# Mutating a nanobody against an Hpt domain-containing protein

The target is an Hpt domain-containing protein from Neolewinella agarilytica: MASGDLSFKQELIDVYLRDLTQMKRQLSKAFSERDFVSLKRVFHTLKSNAKVLGSDSLSALCLVLEKASEGKDLKRVASLLPEFSSQVKMHERDLKKSIKGLS

The starting nanobody, numbered sequentially along its chain, is: EVQLVESGGGLVQAGGSLRLFCAASGFTVSDSVMAWLRQAPGKRREWVALILPNGNTSYADSVKDRFTISRDNAKNTVSLQMNSLKPEDTAIYFCARALEHLRILWGQGTQVTVSS

Here is the predicted structure of the unmutated complex.
């Protein structure tokens, strides 16, 4: 297999899917509390994870959201959340399909 | 140049302990998903442990509670502490880094042999 070890890829996807539920909860709490430090931290993590897991579009959106959080721009974060939620849902579905296709 | 170099492998008796090291160059370990995998004779390579940039770890069931993955950011290394070793842990152990789009950078591997 030119792309590397299947078992590592499967576990990485599984760990990411479990963490994603927690990260969504963390984002909701941080946004409601205007906790920009936590917003920046979670978007930074999602940016890196999405890039590893093959979603360049979600990674790019997370970079914008990370920068908006660093700048404490609540209006910009709020304006991007609908697109973020949509992209996260698509990414999650794609990862679940990837696990089934690997088995 | 980006490289992963494993060390610390060898022969150890069952019940013993061994610590593997992975020296990384050309990138920052704490910014990366790092892992240990192993390949026993005649078997497919399997993952053993991973550590995420945020510090979260995950372990294969077969090594859970016996193996610990950690990193030393100052030395830019990842290590695998292996306790309560069993003959079935005999394998070549590989350090790995996850890259974009699930590409994987592999080290050369280090042999661990557990005798009964």
């Amino acid at each position: 297999m030119a792309s590397g070890d299947l078992s590592f890829k499967q576990e990485l996807i599984d760990v990411y899917l479990r963490d994603l539920t927690q990260m969504k909860r963390q984002l909701s709490k941080a946004f409601s509390e205007r906790d920009f430090v936590s917003l920046k931290r979670v978007f930074h993590t999602l940016k890196s994870n999405a890039k590893v897991l093959g979603s360049d579009s979600l990674s790019a959106l997370c970079l914008v959201l990370e920068k908006a959080s660093e700048g404490k721009d609540l209006k910009r974060v709020a304006s991007l959340l609908p697109e973020f939620s949509s992209q996260v849902k698509m990414h999650e579905r794609d990862l679940k399909k990837s696990i089934k296709g690997l088995s | 140049e980006v490289q992963l170099v494993e060390s610390g492998g060898g022969l150890v008796q069952a019940g013993g302990s061994l610590r593997l090291f992975c020296a990384a160059s050309g990138f920052t370990v704490s910014d990366s998903v790092m892992a240990w995998l192993r390949q026993a004779p005649g078997k497919r390579r399997e993952w053993v442990a991973l550590i995420l940039p945020n510090g979260n770890t995950s372990y294969a069931d077969s090594v859970k509670d016996r193996f610990t993955i950690s990193r030393d950011n100052a030395k830019n290394t990842v290590s695998l502490q292996m306790n309560s070793l069993k003959p079935e842990d005999t394998a070549i152990y590989f350090c790995a880094r996850a890259l974009e789009h699930l590409r994987i950078l592999w080290g050369q591997g280090t042999q661990v042999t557990v005798s009964s």

Every structure and binding outcome described here is a computational prediction, not a measurement.

1. N56P ranks better than the starting design and becomes the baseline. In CDR2, Asn56 only grazes target Asp19, whereas proline packs against it, perhaps also stiffening the loop. Binder Asp31 gains hydrogen bonds to target His44 and Ser48, so the benefit may extend beyond the mutated site.

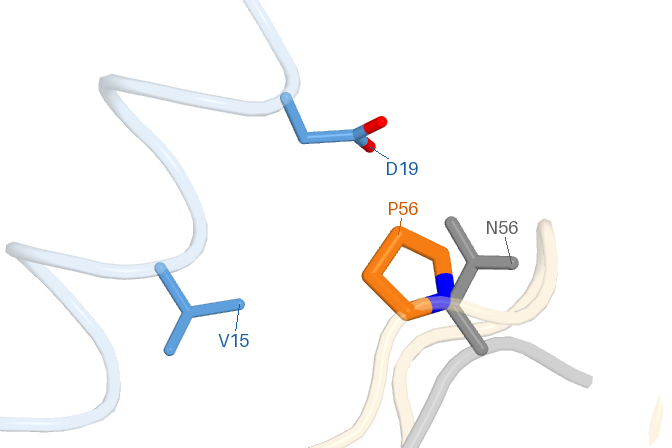
N56P near target Val15 and Asp19, with the old side chain gray, the new one orange and target residues blue. Dashes in these pictures mark polar contacts in a single prediction; a bond that most other predictions lack is treated as absent in the text.

2. L50W+L52K is predicted to impair binding severely. Both CDR2 leucines cover nonpolar parts of a target helix. Trp50 loses target Leu12, while Lys52 gives up packing on target Val15 for a salt bridge with Asp19. Binder Asp31 also loses its hydrogen bonds. The new charge pair seems poor compensation.

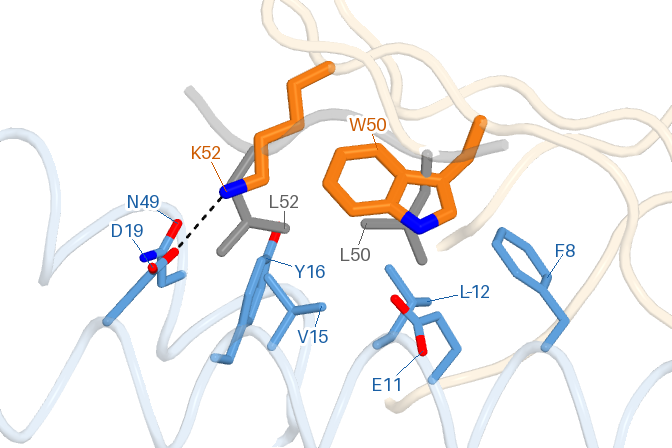
L50W+L52K near target Phe8, Leu12, Val15 and Asp19.

3. P53K+I104D ranks far worse. In the baseline, Pro53 in CDR2 rests on target Asn49, and Ile104 in CDR3 on target Phe8. The mutant cannot be placed confidently, so its contacts are unknown, though a carboxylate would plausibly be a poor neighbor for that aromatic ring.

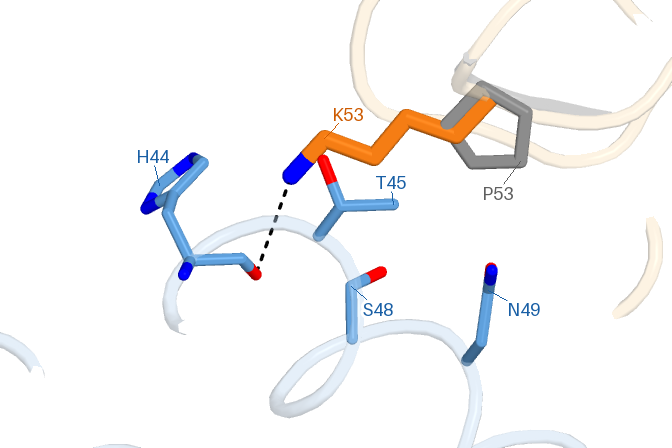
P53K near target Thr45, Ser48 and Asn49.

4. With N54S+L102Y, the modelled interface improves, and both mutations enter the baseline. Ser54 in CDR2 keeps the hydrogen bond to target Asp19 but drops the packing on Thr45. In CDR3, Tyr102 retains leucine's contact with target Lys9 and its backbone bond to Val52, and also reaches target Leu12, Ile13 and Leu53. That broader nonpolar coverage is a plausible benefit, although neither mutation is tested alone.

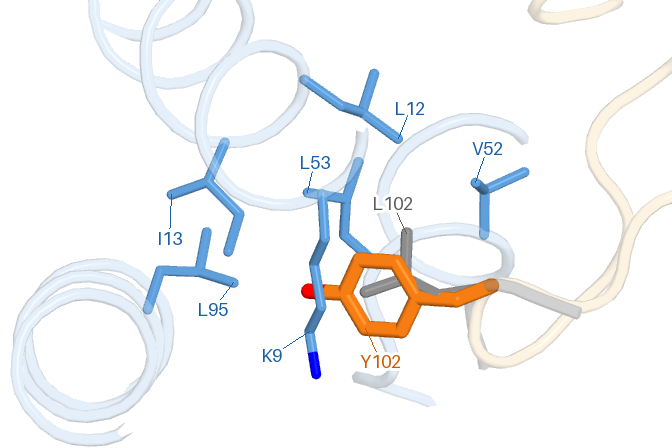
L102Y near target Lys9, Leu12, Ile13 and Leu53.

5. V33L+S54N is a much poorer predicted binder. In CDR1, Val33 only brushes target Leu12 and Asn49, while leucine packs on target Leu12 and Val52. Asn54 keeps the bond to target Asp19 and recovers Thr45. These added contacts do not explain the decline.

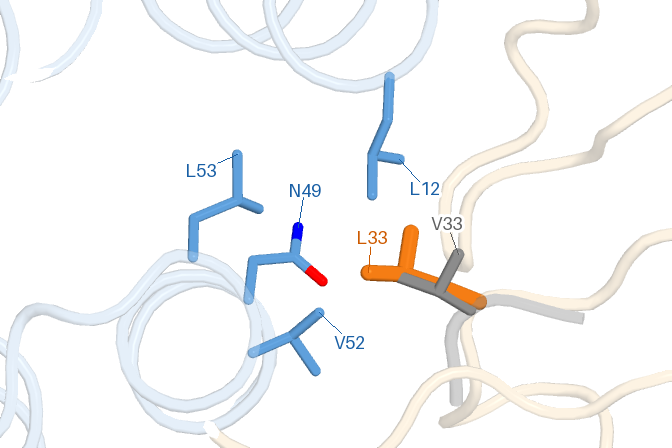
V33L near target Leu12, Asn49 and Val52.

6. E100Q+Y102H is predicted to be very damaging. Gln100 in CDR3 still packs on target Lys51, but His102 keeps only target Lys9. The backbone hydrogen bonds from binder positions 101 and 102 to target Lys51 and Val52 all disappear. A smaller, more polar ring may fail to hold the loop against this nonpolar patch.

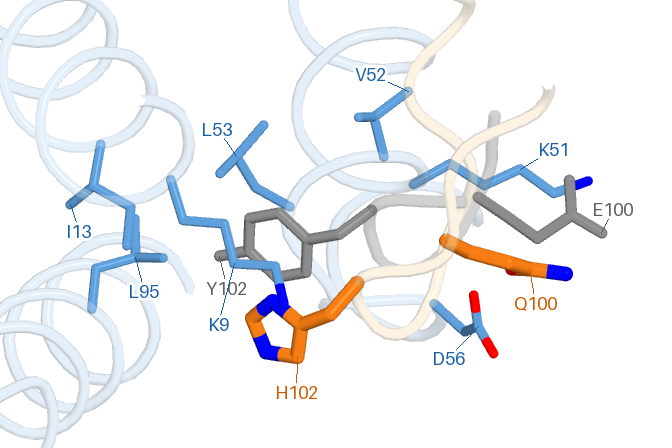
E100Q+Y102H near target Lys9, Ile13, Lys51 and Val52.

7. P53E ranks worse. Glutamate trades proline's packing on target Thr45 and Asn49 for a hydrogen bond to Ser48, and binder Trp47 and Leu50 each lose a contact. A compact, rigid residue seems to suit this CDR2 position better than a flexible, charged one.

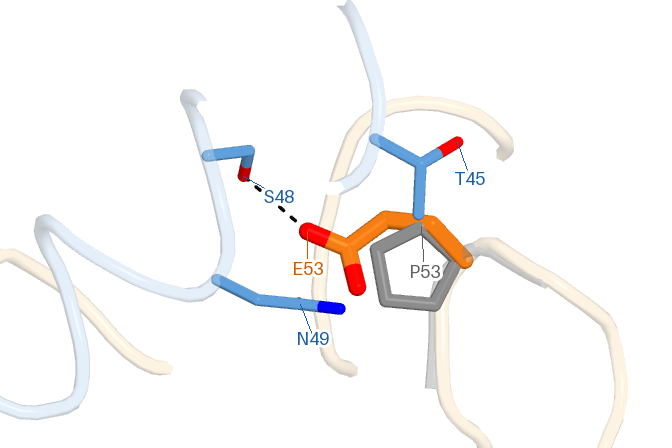
P53E near target Thr45, Ser48 and Asn49.

8. With A35W+L52W, the modelled interface deteriorates sharply. Ala35 in CDR1 lies at the edge of target Phe8, and Leu52 covers target Val15 and Asp19. No reliable binding arrangement emerges for the mutant; two tryptophans may be too much bulk.

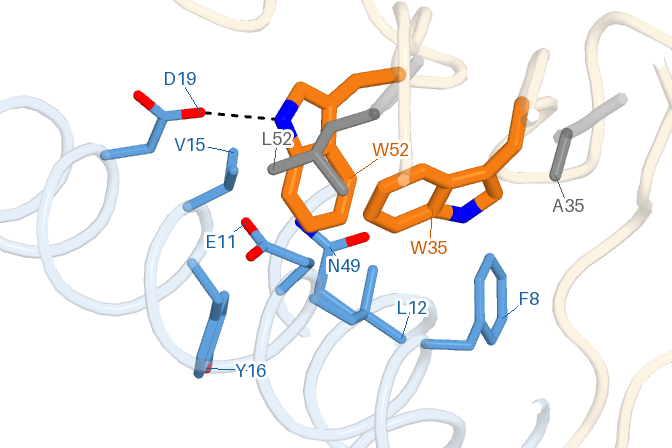
A35W+L52W near target Phe8, Leu12, Val15 and Asp19.

9. D31H+P53T ranks far below the baseline. Asp31 in CDR1 hydrogen-bonds to target His44 and, through the backbone, to Ser48, but histidine hardly reaches either. Thr53 replaces proline's packing with a hydrogen bond to target Asn49. Either loss could contribute.

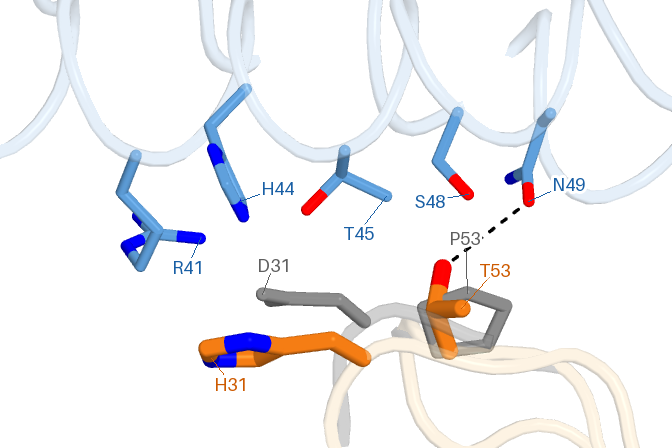
D31H+P53T near target His44, Thr45, Ser48 and Asn49.

10. L52G is predicted to impair binding greatly. Without a side chain, this CDR2 position has almost no contact with target Val15 and Asp19. Neighboring binder residues pick up other contacts, but these apparently cannot replace the leucine's packing.

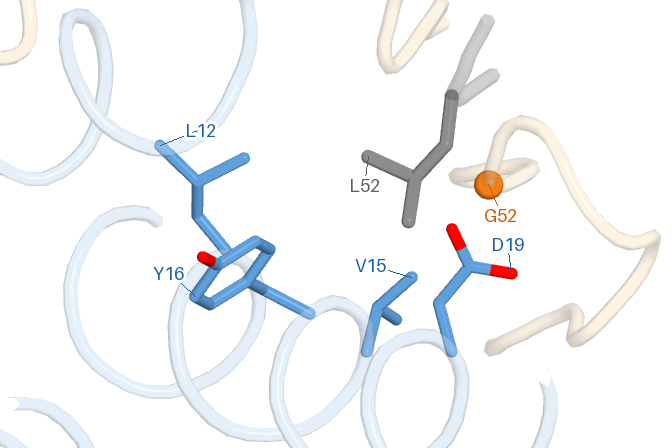
L52G near target Val15 and Asp19.

11. D31S+Y102E is a far poorer predicted binder. Ser31 loses both of aspartate's hydrogen bonds. Glu102 abandons the nonpolar patch and only skims target Lys9, despite their opposite charges. As in mutant 6, replacing Tyr102 coincides with the loss of CDR3's backbone bonds to the target.

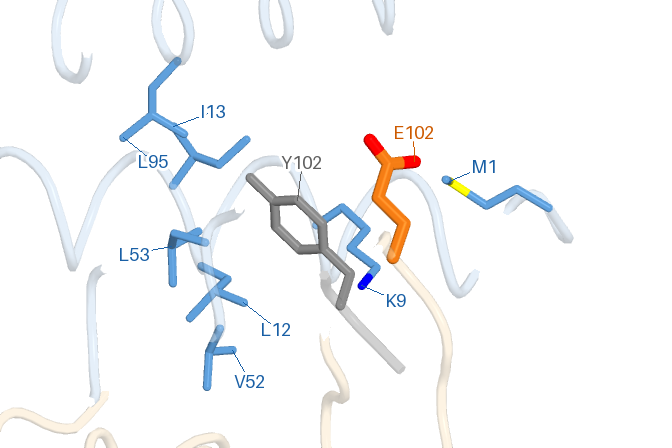
Y102E near target Lys9, Leu12, Ile13 and Leu53.

12. E100D is predicted to be tolerated, with no clear gain, so the baseline keeps Glu100. Both acids pack on target Lys51, suggesting that the exact side-chain length matters little here.

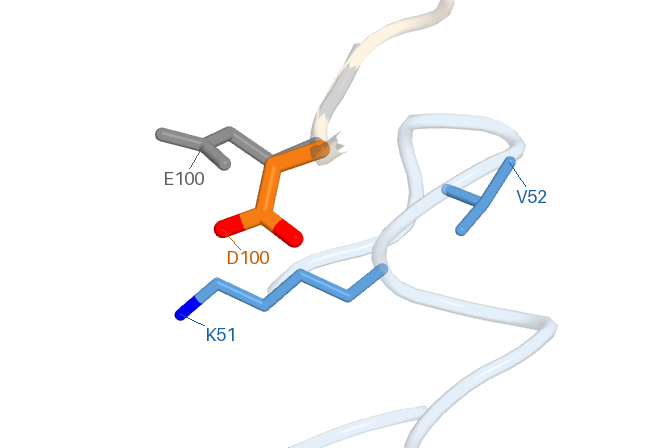
E100D near target Lys51 and Val52.

13. A98I+I104Y ranks worse. In CDR3, Ala98 lightly touches target Val52, whereas isoleucine packs on Phe8. Tyr104 keeps target Phe8 and adds Ser3. However, binder Tyr102 loses its backbone bond to target Val52, and binder His101 leaves target Gly54. The extra bulk may displace the loop.

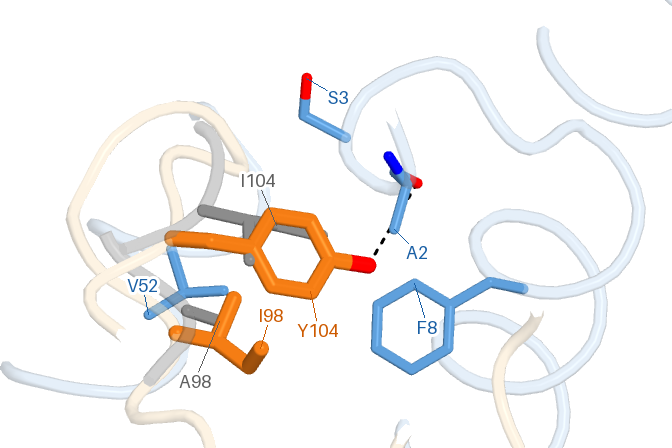
A98I+I104Y near target Ser3, Phe8 and Val52.

14. L50V+I104L ranks about level with the baseline and is not kept. Val50 loses target Leu12, but both new residues still pack on target Phe8. That ring appears to accept modest changes among its aliphatic partners.

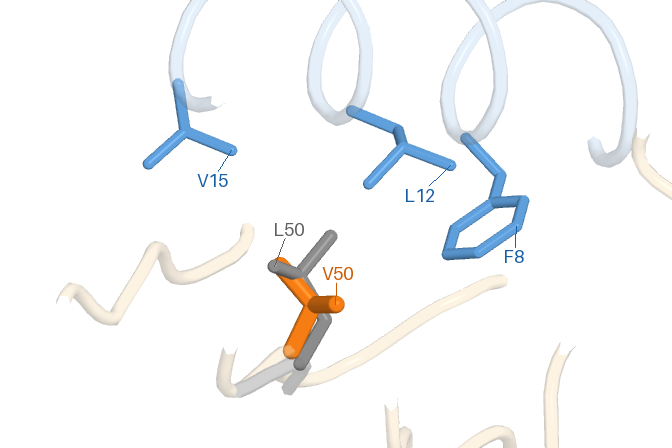
L50V near target Phe8, Leu12 and Val15.

15. H101Y leaves predicted binding essentially unchanged, and His101 stays. Tyrosine preserves this CDR3 position's backbone bonds to target Lys51 and Val52, its packing on Gly54 and its hydrogen bond to Asp56. Added packing on target Asp56 brings no evident benefit, perhaps because the backbone does much of the work.

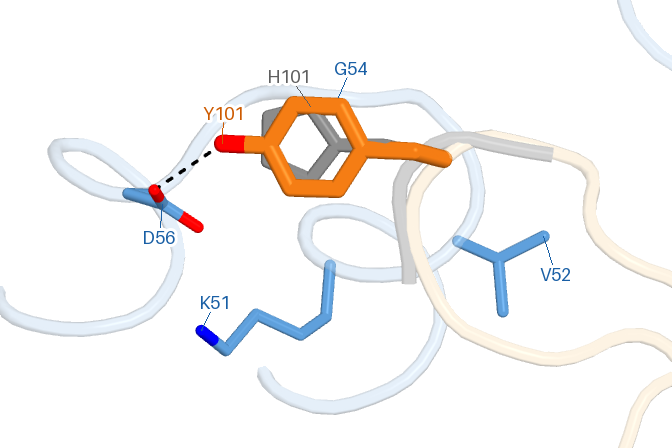
H101Y near target Lys51, Val52, Gly54 and Asp56.

16. L52W, on its own, is predicted to be highly damaging. Tryptophan keeps target Val15, leaves Asp19 and reaches Leu12, Tyr16 and Asn49, while binder Pro53 and Tyr102 each lose a contact. Touching more residues need not mean fitting better, and the large ring may crowd the site.

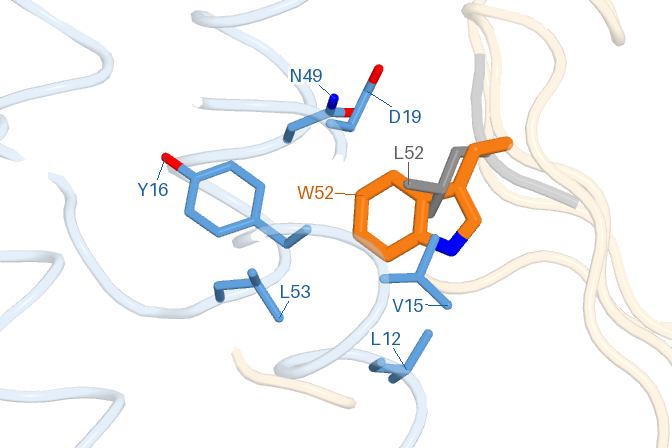
L52W near target Leu12, Val15, Tyr16 and Asn49.

17. L50A+S58N makes the modelled interface deteriorate markedly. Ala50 gives up leucine's packing on target Phe8 and Leu12 and finds no stable partner. Asn58 in CDR2 keeps serine's hydrogen bond to target Glu11 but shifts its packing to Val15. A gap at binder position 50 is a plausible cause, though not an isolated one.

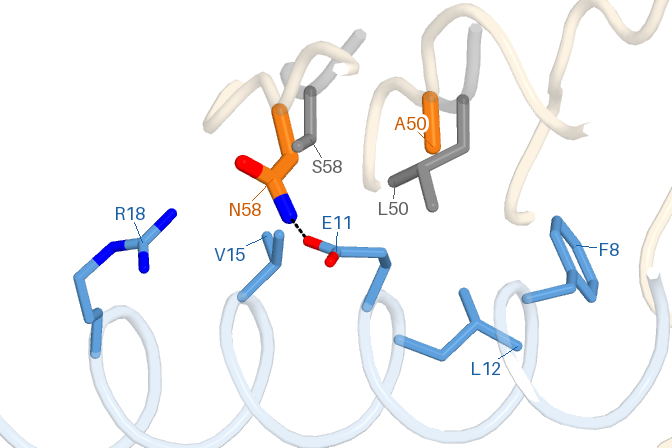
L50A+S58N near target Phe8, Glu11, Leu12 and Val15.

18. V33I+L52F is predicted to be advantageous and becomes the baseline. Ile33 packs on target Asn49 and Val52, where valine made only glancing contacts. Phe52 leaves target Asp19 and covers Leu12, Val15, Tyr16 and Asn49. Trp52 touches the same residues, so contacts alone do not explain the difference. The smaller ring may fit more comfortably, Ile33 may supply the gain, or both may help.

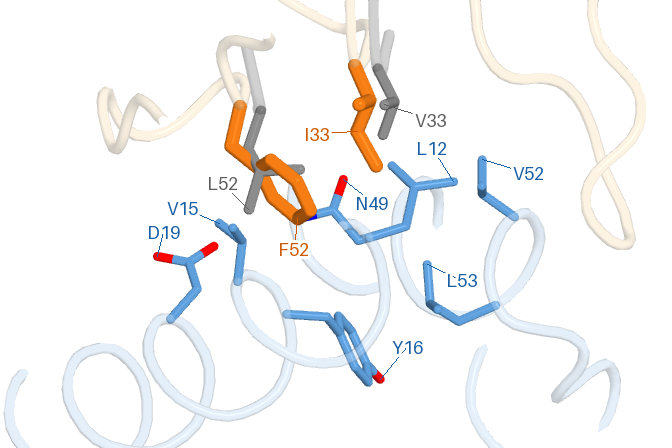
V33I+L52F near target Leu12, Val15, Tyr16, Asn49 and Val52.

19. I33E+P56D ranks much worse. Glu33 loses target Asn49 and sets a charge against nonpolar Val52. Pro56 has only faint contact with target Val15 and Asp19; aspartate packs on Val15 and forms a salt bridge with target Arg18, but sits near the like-charged Asp19. Either poorly placed acid could outweigh the salt bridge.

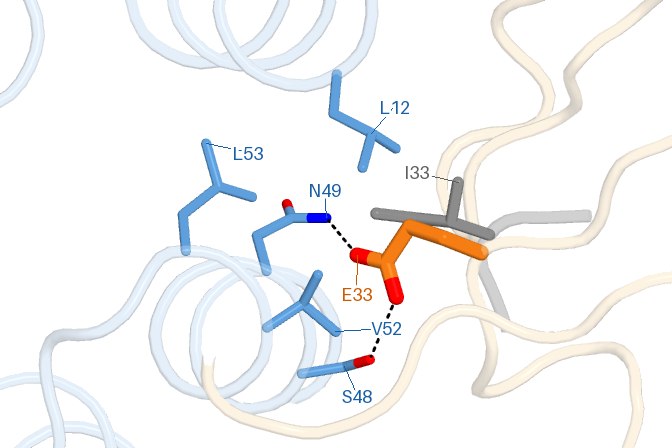
I33E near target Leu12, Asn49 and Val52.

The best design is mutant 18, carrying V33I+L52F+N54S+N56P+L102Y. It ranks far better than the start and has a confidently predicted interface. Its sequence is: EVQLVESGGGLVQAGGSLRLFCAASGFTVSDSIMAWLRQAPGKRREWVALIFPSGPTSYADSVKDRFTISRDNAKNTVSLQMNSLKPEDTAIYFCARALEHYRILWGQGTQVTVSS

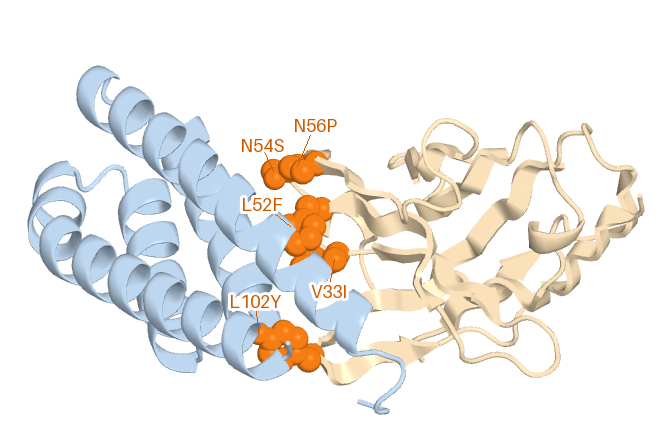
The final complex, with the target pale blue, the binder pale orange and the side chains that differ from the start as orange spheres.

The predictions favor well-fitted nonpolar packing on the target's helices. Binder Phe52 covers the patch around target Leu12, Val15 and Tyr16, with Ile33 against target Asn49 and Val52. Leucine is workable at binder position 52, but glycine and tryptophan fare badly. Binder Tyr102 covers target Lys9, Ile13 and Leu53, while the backbone at binder positions 101 and 102 bonds to target Lys51 and Val52. Target Phe8 is met by framework Trp47, small Ala35 and an aliphatic residue at binder position 104. The favored choices at binder positions 50 and 53 are a medium-sized aliphatic residue and proline, respectively.

Around this packing, the favored designs keep Pro56 and hydrogen bonds from binder Asp31 to target His44 and Ser48, binder Ser54 to target Asp19, and binder Ser58 to target Glu11. Binder position 100 accepts either acid, and 101 accepts histidine or tyrosine.

The predictions argue against charges on the nonpolar patches, added bulk near target Phe8, and trading packing for a single hydrogen bond or salt bridge. Much of this evidence comes from paired mutations, so the conclusions are firmest where a mutation is tested alone.